# Side-chain substitutions in a minibinder against a bacterial phosphoesterase

The target was a bacterial phosphoesterase.

Target sequence: MRIAVISDTHDRLPGHVSAAIADADEIWHLGDVCMPSILDTLQVLGPKLRVVRGNCDECAAWPLTLDFELAGHRFHLEHIPSRVAPKGSDFFLHGHTHVPRDETIHGVRFLNPGCITRPNRGAPASYAWLRLKEKLAVEWELVRV

Starting binder sequence: MSPDERRAARRKRHAAYMKVLARIIAEGGGMAEVREYIRRQGISAEDAAWMEAAFRLLAHTAR

Predicted complex (target, then binder):
């Protein structure tokens, strides 16, 4: 199972990124969509779409957080990271900082795919692939834009 | 073909079409280039309608 993870698109989604993620099993947008038509583009691609609302998002229909189980792992999605994940979470996926992140704190793996358009602190522009197999190690691959 | 197989085949076609649409945008092309590709490849009316709708969204969000 391959999941395309993007965040902080703000005002555009490059066409080559859209094409690259179109064959994903799912697409997760971790917030700051900013331009709502980006979600329309993501929806037309076909993969199941999960989205959480970020700072610049005014759409009340988008949830602030998502919690679910997939392939035997518990995921928490939220745009602004907290210091502590919800109890029982295996993964905390977030955006906001525009900097890639992959670190484990107290048994929870915190992941950020970076920002596609405007990275911070010298980071590359990026998104990520999340690969899941039932009860196996989760693979995280950063892709430079 | 089962309903699940039909959905999988459609997604595979749509992913391939997305690569063509993104290439047209990168080359500075527009709907005319999309329609010419559709005509030359003999793409079905249903898939052609999808490609044109997808192109409008891609072109708008790629600016």
């Amino acid at each position: 199972m391959r999941i395309a993870v993007i965040s902080d698109t703000h005002d555009r989604l490059p066409g080559h990124v859209s094409a690259a993620i179109a064959d994903a099993d799912e697409i997760w947008h971790l917030g700051d969509v900013c331009m709502p038509s980006i979600l329309d583009t993501l929806q037309v691609l076909g993969p199941k779409l999960r989205v959480v609302r970020g700072n610049c998002d005014e759409c009340a229909a988008w949830p602030l957080t998502l919690d679910f189980e997939l392939a035997g792992h518990r995921f928490h999605l939220e745009h602004i990271p907290s210091r502590v994940a919800p109890k029982g979470s295996d993964f905390f996926l977030h955006g906001h900082t525009h900097v890639p992140r992959d670190e484990t704190i107290h048994g929870v793996r915190f992941l950020n795919p970076g920002c596609i358009t405007r990275p911070n602190r010298g980071a590359p522009a990026s998104y990520a692939w999340l690969r899941l197999k039932e009860k196996l190690a989760v693979e995280w691959e950063l892709v430079r834009v | 073909m089962s309903p699940d197989e039909r959905r999988a085949a459609r997604r595979k076609r749509h992913a391939a079409y997305m690569k063509v649409l993104a290439r047209i945008i990168a080359e500075g092309g527009g709907m005319a280039e999309v329609r010419e590709y559709i005509r030359r490849q003999g793409i079905s009316a249903e898939d052609a309608a999808w490609m044109e709708a997808a192109f409008r969204l891609l072109a708008h969000t790629a600016r």

Every structure and every change in binding described here was predicted computationally rather than measured.

## Binder positions along the target helices

The starting design served as the first template, the best design so far on which each variant was built and against which it was judged. L58V shortened Leu58 in binder helix 3, which grazed target Ser18 and Thr41. Predicted affinity decreased sharply, and no reliable binding pose emerged. Valine has less reach and a lower helix propensity than leucine, which may have mattered in this template, although such faint contacts did not explain the size of the loss.

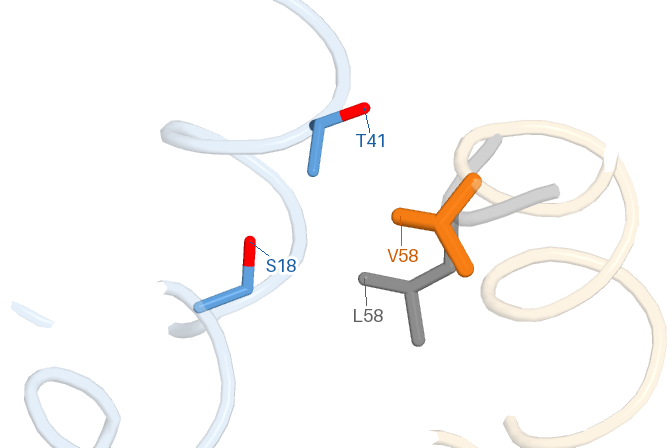
L58V overlaid on the template's pose near target Ser18 and Thr41, with the old side chain in gray, the new one in orange and target residues in blue. Dashes in these pictures mark polar contacts in a single prediction; a bond that most other predictions lack is treated as absent in the text.

In binder helix 1, A22H placed an imidazole ring where Ala22 had rested against target Gly15. A large decrease in predicted affinity followed, and the binder could not be placed with confidence. Glycine lets a neighboring helix approach closely, so there was probably little room for more than a methyl group.

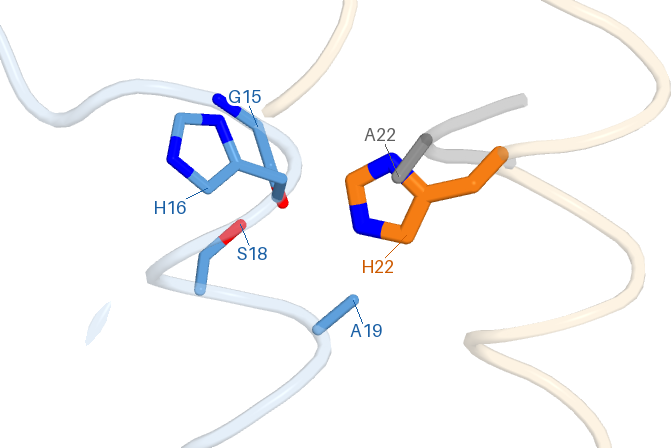
A22H with target Gly15, His16, Ser18 and Ala19.

A22Y exchanged the same alanine opposite target Gly15 for tyrosine. Predicted affinity again decreased greatly, leaving the pose uncertain. That two chemically different rings fared alike suggested that bulk was the shared problem.

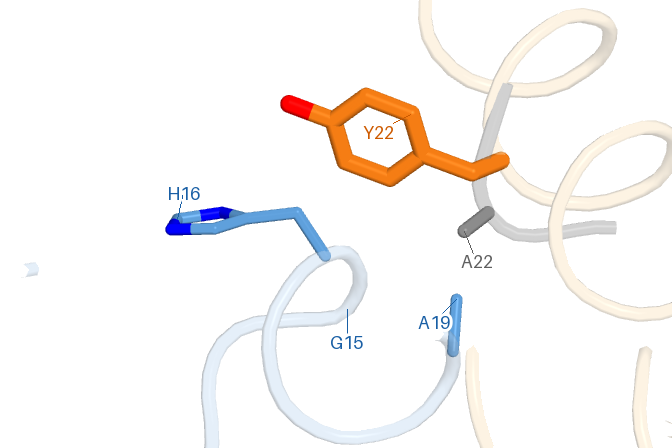
A22Y beside target Gly15, His16 and Ala19.

Binder Ala15, which lay against target Ala22 and Asp23, became tryptophan in A15W. The variant showed a steep decrease in predicted affinity and gave no dependable complex. The indole was presumably too large for a close approach to the end of this target helix.

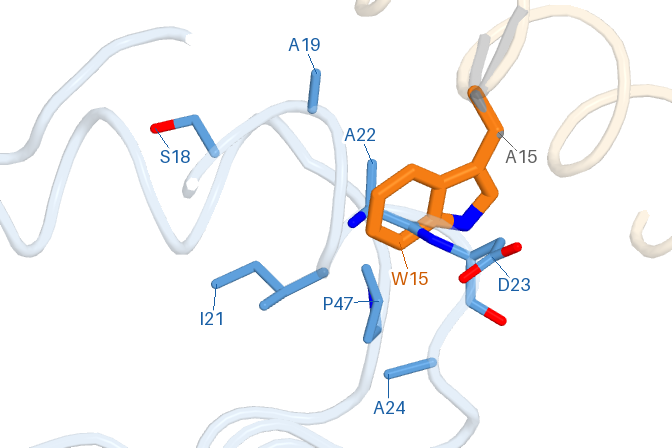
A15W superimposed on the template's pose, with target residues including Ala19, Ala22, Asp23 and Pro47.

K19E reversed the charge of binder Lys19, which only brushed target Ala19. Predicted affinity decreased markedly, and the binding mode was unresolved. The light contact offered little explanation, but glutamate may have been repelled by a site that includes target Asp23 and Asp25.

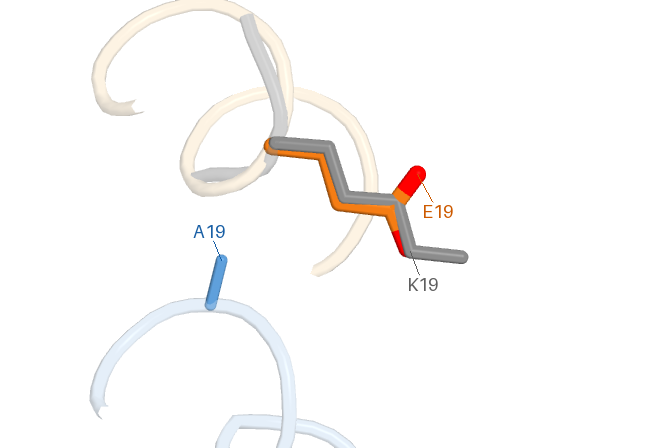
K19E laid onto the template's pose next to target Ala19.

## Hydrogen bonds to the target backbone

T61R lengthened Thr61 in binder helix 3. This threonine nestled against target Met35, Ser37 and Ile38 and hydrogen-bonded to Thr41, while its backbone bonded to that of target Leu13. The substitution caused a large decrease in predicted affinity, with no trustworthy pose. A long, charged arginine probably could not fit this compact, partly nonpolar niche.

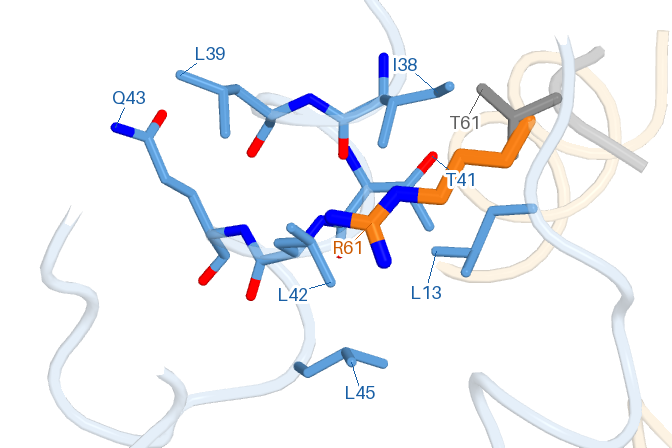
T61R overlaid on the template's pose among target residues including Leu13, Ile38, Thr41 and Leu42.

T61V kept the branched shape that fitted against target Met35, Ser37 and Ile38 but swapped the hydroxyl for a methyl group. Predicted affinity decreased sharply, and the new contacts could not be assigned. Because valine and threonine are nearly the same size, the result pointed to the hydroxyl, plausibly through the hydrogen bond to target Thr41.

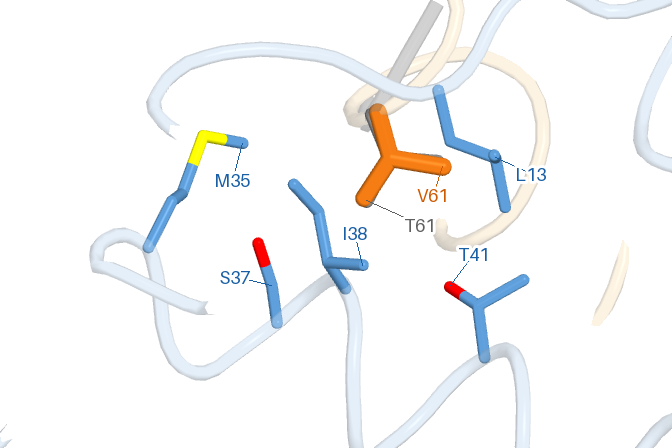
T61V with target Leu13, Met35, Ser37, Ile38 and Thr41.

On binder helix 1, R11W replaced Arg11, which donated a hydrogen bond to the backbone of target Ala24. The decrease in predicted affinity was large, and the binder's placement became unreliable. A rigid indole may have been unable to reproduce arginine's reach, and it also removed a positive charge near target Asp23 and Asp25.

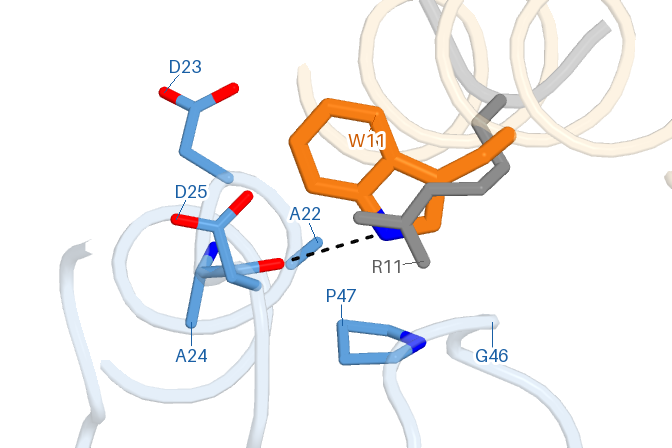
R11W near target Ala22, Asp23, Ala24, Asp25, Gly46 and Pro47.

T61N put a polar amide in place of the binder threonine that bonded to target Leu13 and Thr41. Predicted affinity decreased greatly, and no credible complex was obtained. Taken with the arginine and valine variants, this suggested that the niche required both a compact branched shape and a hydroxyl, a combination unique to threonine.

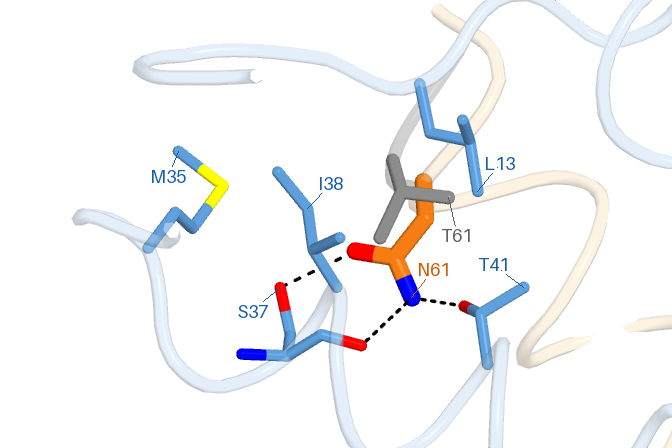
T61N among target Leu13, Met35, Ser37, Ile38 and Thr41.

## The surface around target Val44 and Leu45

L57I substituted an isomer for binder Leu57, which lay across target Asp40, Thr41 and Val44 and made a backbone hydrogen bond to Thr41. Predicted affinity decreased, though less severely than in the preceding variants. The pose was uncertain. Isoleucine preserved the nonpolar character, but branching closer to the backbone probably fitted the target helix less well.

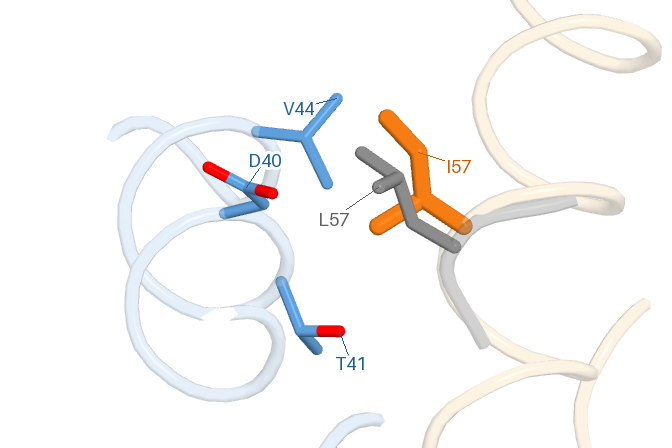
L57I opposite target Asp40, Thr41 and Val44.

L57K introduced a positive charge where the same leucine met target Asp40, Thr41 and Val44. This brought a large decrease in predicted affinity and no well-defined binding mode. Any attraction to target Asp40 apparently failed to repay the loss of hydrophobic packing, consistent with the milder effect of isoleucine.

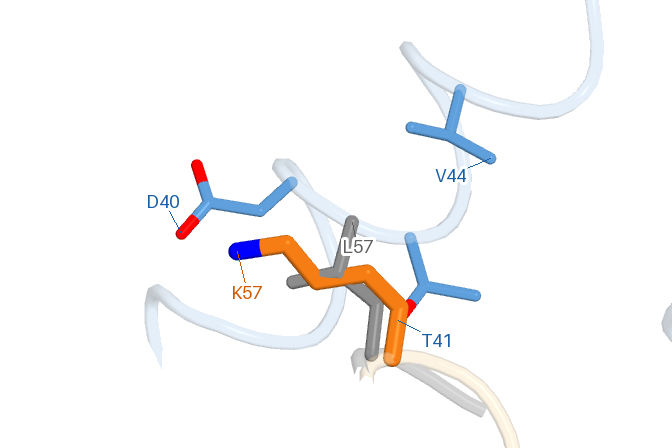
L57K with target Asp40, Thr41 and Val44.

Met18 of binder helix 1 contacted target Ala22 and Leu45, and M18Y made it aromatic. Predicted affinity decreased steeply, and the complex could not be modelled reliably. A rigid ring with a polar tip was probably a poor match for an aliphatic patch to which methionine could mold itself.

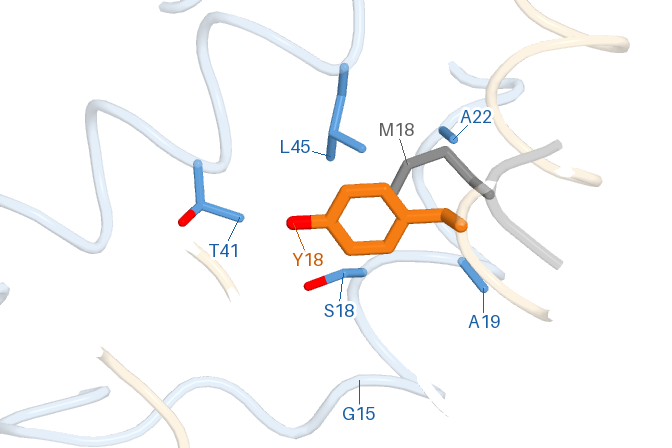
M18Y with target Gly15, Ser18, Ala19, Ala22, Thr41 and Leu45.

## The target loop at Pro14 and the interface rim

Near the binder's C-terminus, A62S added a hydroxyl to Ala62, which made only glancing contact with target Arg12, Leu13 and Gly15. Predicted affinity increased, and the variant became the template. Ser62 settled against target Pro14, and binder Trp50 gained a hydrogen bond to the backbone of target Val44. A small polar residue may have suited this loop edge and allowed helix 3 to seat a little differently.

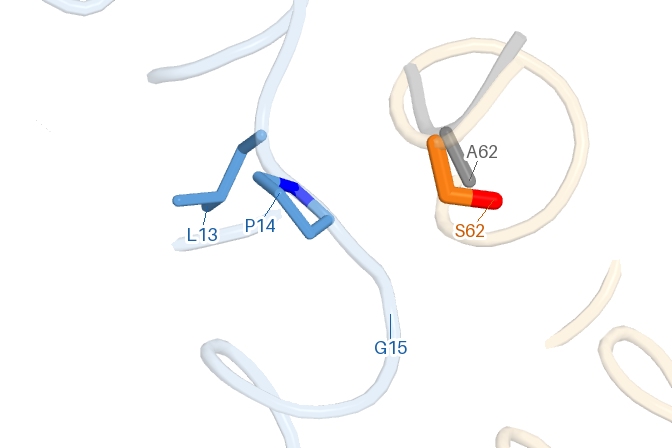
A62S beside target Leu13, Pro14 and Gly15.

W50R replaced binder Trp50, which in the new template both leaned on target Val44 and bonded to its backbone. The result was a decrease in predicted affinity. Arg50 found no lasting partner on the target. Elsewhere, binder His14 gained a hydrogen bond to the backbone of target Val44, binder Leu58 traded target Gly15 for Thr41, and binder Met18 lost contact with target Ala19. These rearrangements seemingly did not compensate for removing the indole from a hydrophobic surface.

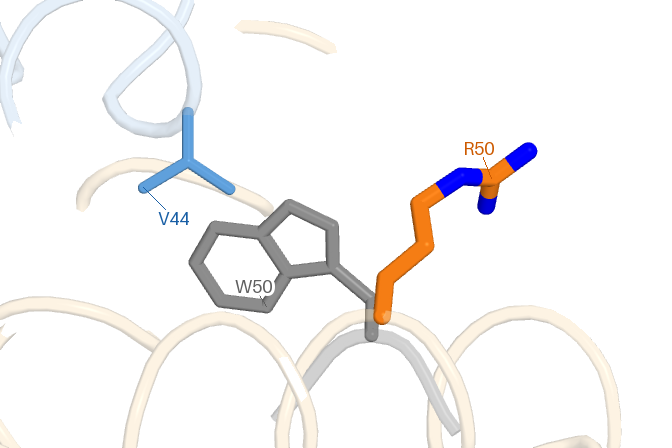
W50R next to target Val44.

K19S put a short, neutral residue in place of binder Lys19, which skimmed target Ala19. Predicted affinity decreased. Ser19 kept the same marginal contact, so the contacts did not account for the change. The order of lysine, then serine, then glutamate was consistent with a preference for positive charge, although the two substitutions were made on different templates.

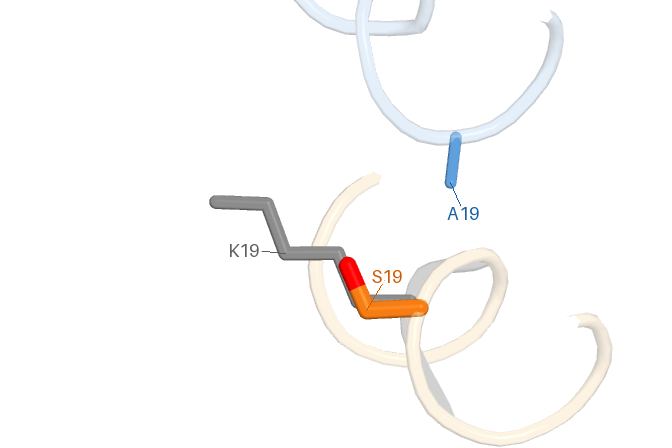
K19S beside target Ala19.

S62L placed a larger, nonpolar side chain where binder Ser62 met target Pro14. Predicted affinity decreased sharply, with no convincing pose. Since alanine and serine were both accommodated, leucine probably exceeded the space beside the loop.

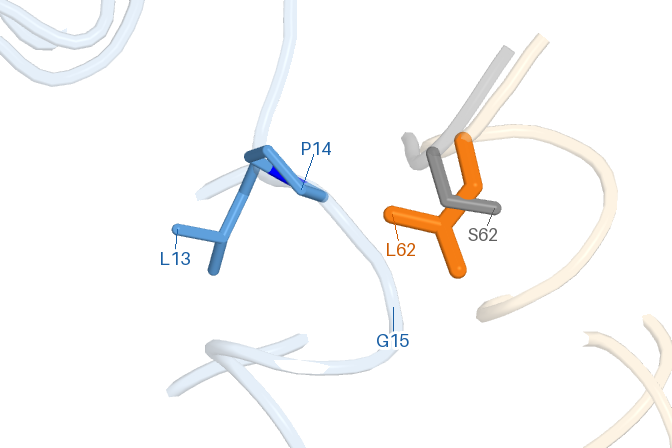
S62L with target Leu13, Pro14 and Gly15.

## The central helical face and its flank

M18I introduced a branched aliphatic residue for binder Met18, which in this template touched target Ala19, Ala22 and Leu45. An increase in predicted affinity made M18I+A62S the template. Ile18 retained the same partners, while binder Trp50 lost its hydrogen bond to target Val44 and binder Leu58 no longer packed against target Gly15. The less flexible isoleucine may have covered the patch at a lower entropic cost, without the bulk or polarity of tyrosine. The Trp50 hydrogen bond appeared dispensable.

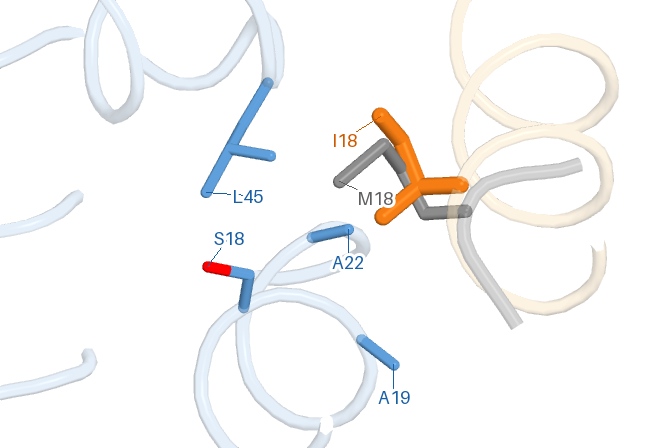
M18I among target Ser18, Ala19, Ala22 and Leu45.

A53K added a long, basic side chain at Ala53 of binder helix 3, which had no persistent contact with the target. Predicted affinity increased, and M18I+A53K+A62S was carried forward as the template. Lys53 formed no stable contact either, leaving the gain without a direct structural explanation. Longer-range attraction to acidic target residues such as Asp40 was one possibility.

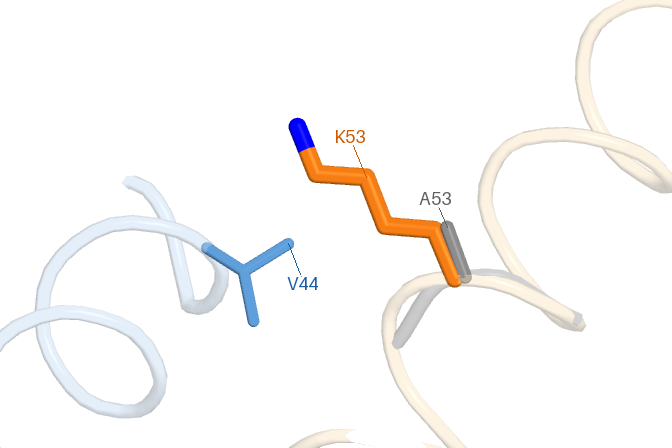
A53K shown with target Val44.

L58V was then made on this template, in which binder Leu58 rested on target Thr41. Predicted affinity was essentially unchanged, and the template was retained. Val58 only grazed target Gly15, Ser18 and Thr41, while binder Ile18 gained contact with target Ser18 and binder His60 lost its hydrogen bond to target Ser37. The same substitution had been very costly in the starting design, which suggested that the three retained substitutions together made the interface more tolerant of a shorter side chain here.

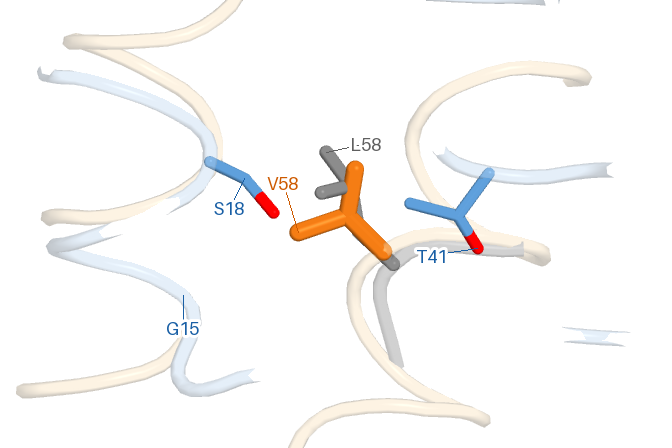
L58V with target Gly15, Ser18 and Thr41.

## The interface as a whole

The best design was M18I+A53K+A62S, which had a confidently modelled interface and a far higher predicted affinity than the starting design.

Final binder sequence: MSPDERRAARRKRHAAYIKVLARIIAEGGGMAEVREYIRRQGISAEDAAWMEKAFRLLAHTSR

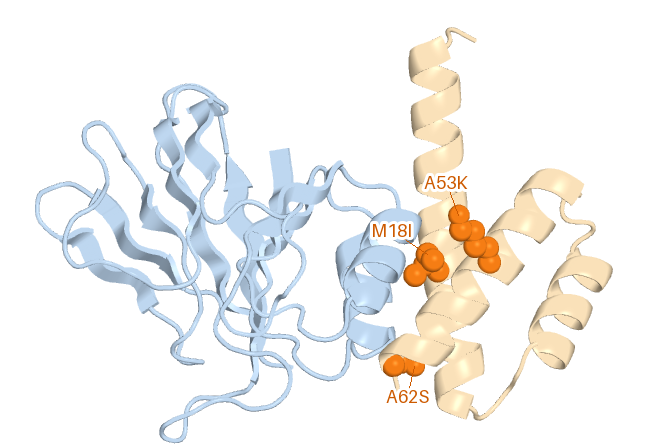
The final complex, with the target in pale blue, the binder in pale orange and the side chains changed by M18I+A53K+A62S as orange spheres.

The predictions favored a binder that laid two helices across the target with closely fitted nonpolar side chains. Binder Ile18 covered target Ala19, Ala22 and Leu45, while binder Trp50, Ala54 and Leu57 gathered around target Val44. Isoleucine was preferred to methionine at position 18, but leucine to isoleucine at 57, so shape seemed to count alongside hydrophobicity. Leucine was the safer choice at 58, where tolerance of valine depended on the template.

Among the binder's polar positions, Thr61 accepted none of the replacements tried, probably because it combined snug packing with a hydrogen bond to target Thr41. Small residues were favored where the chains approached closely, with alanine at binder positions 15 and 22 and serine at 62. Basic residues were preferred at 11, 19 and 53, possibly to complement the target's aspartates, although neither Arg11 nor Lys53 held a steady contact in the final complex.

The changes to avoid, according to the predictions, were bulky side chains at binder positions 15, 22 and 62, tryptophan at 11, tyrosine at 18, a positive charge in place of Trp50 or Leu57, removal or reversal of the charge at 19, and replacement of Thr61.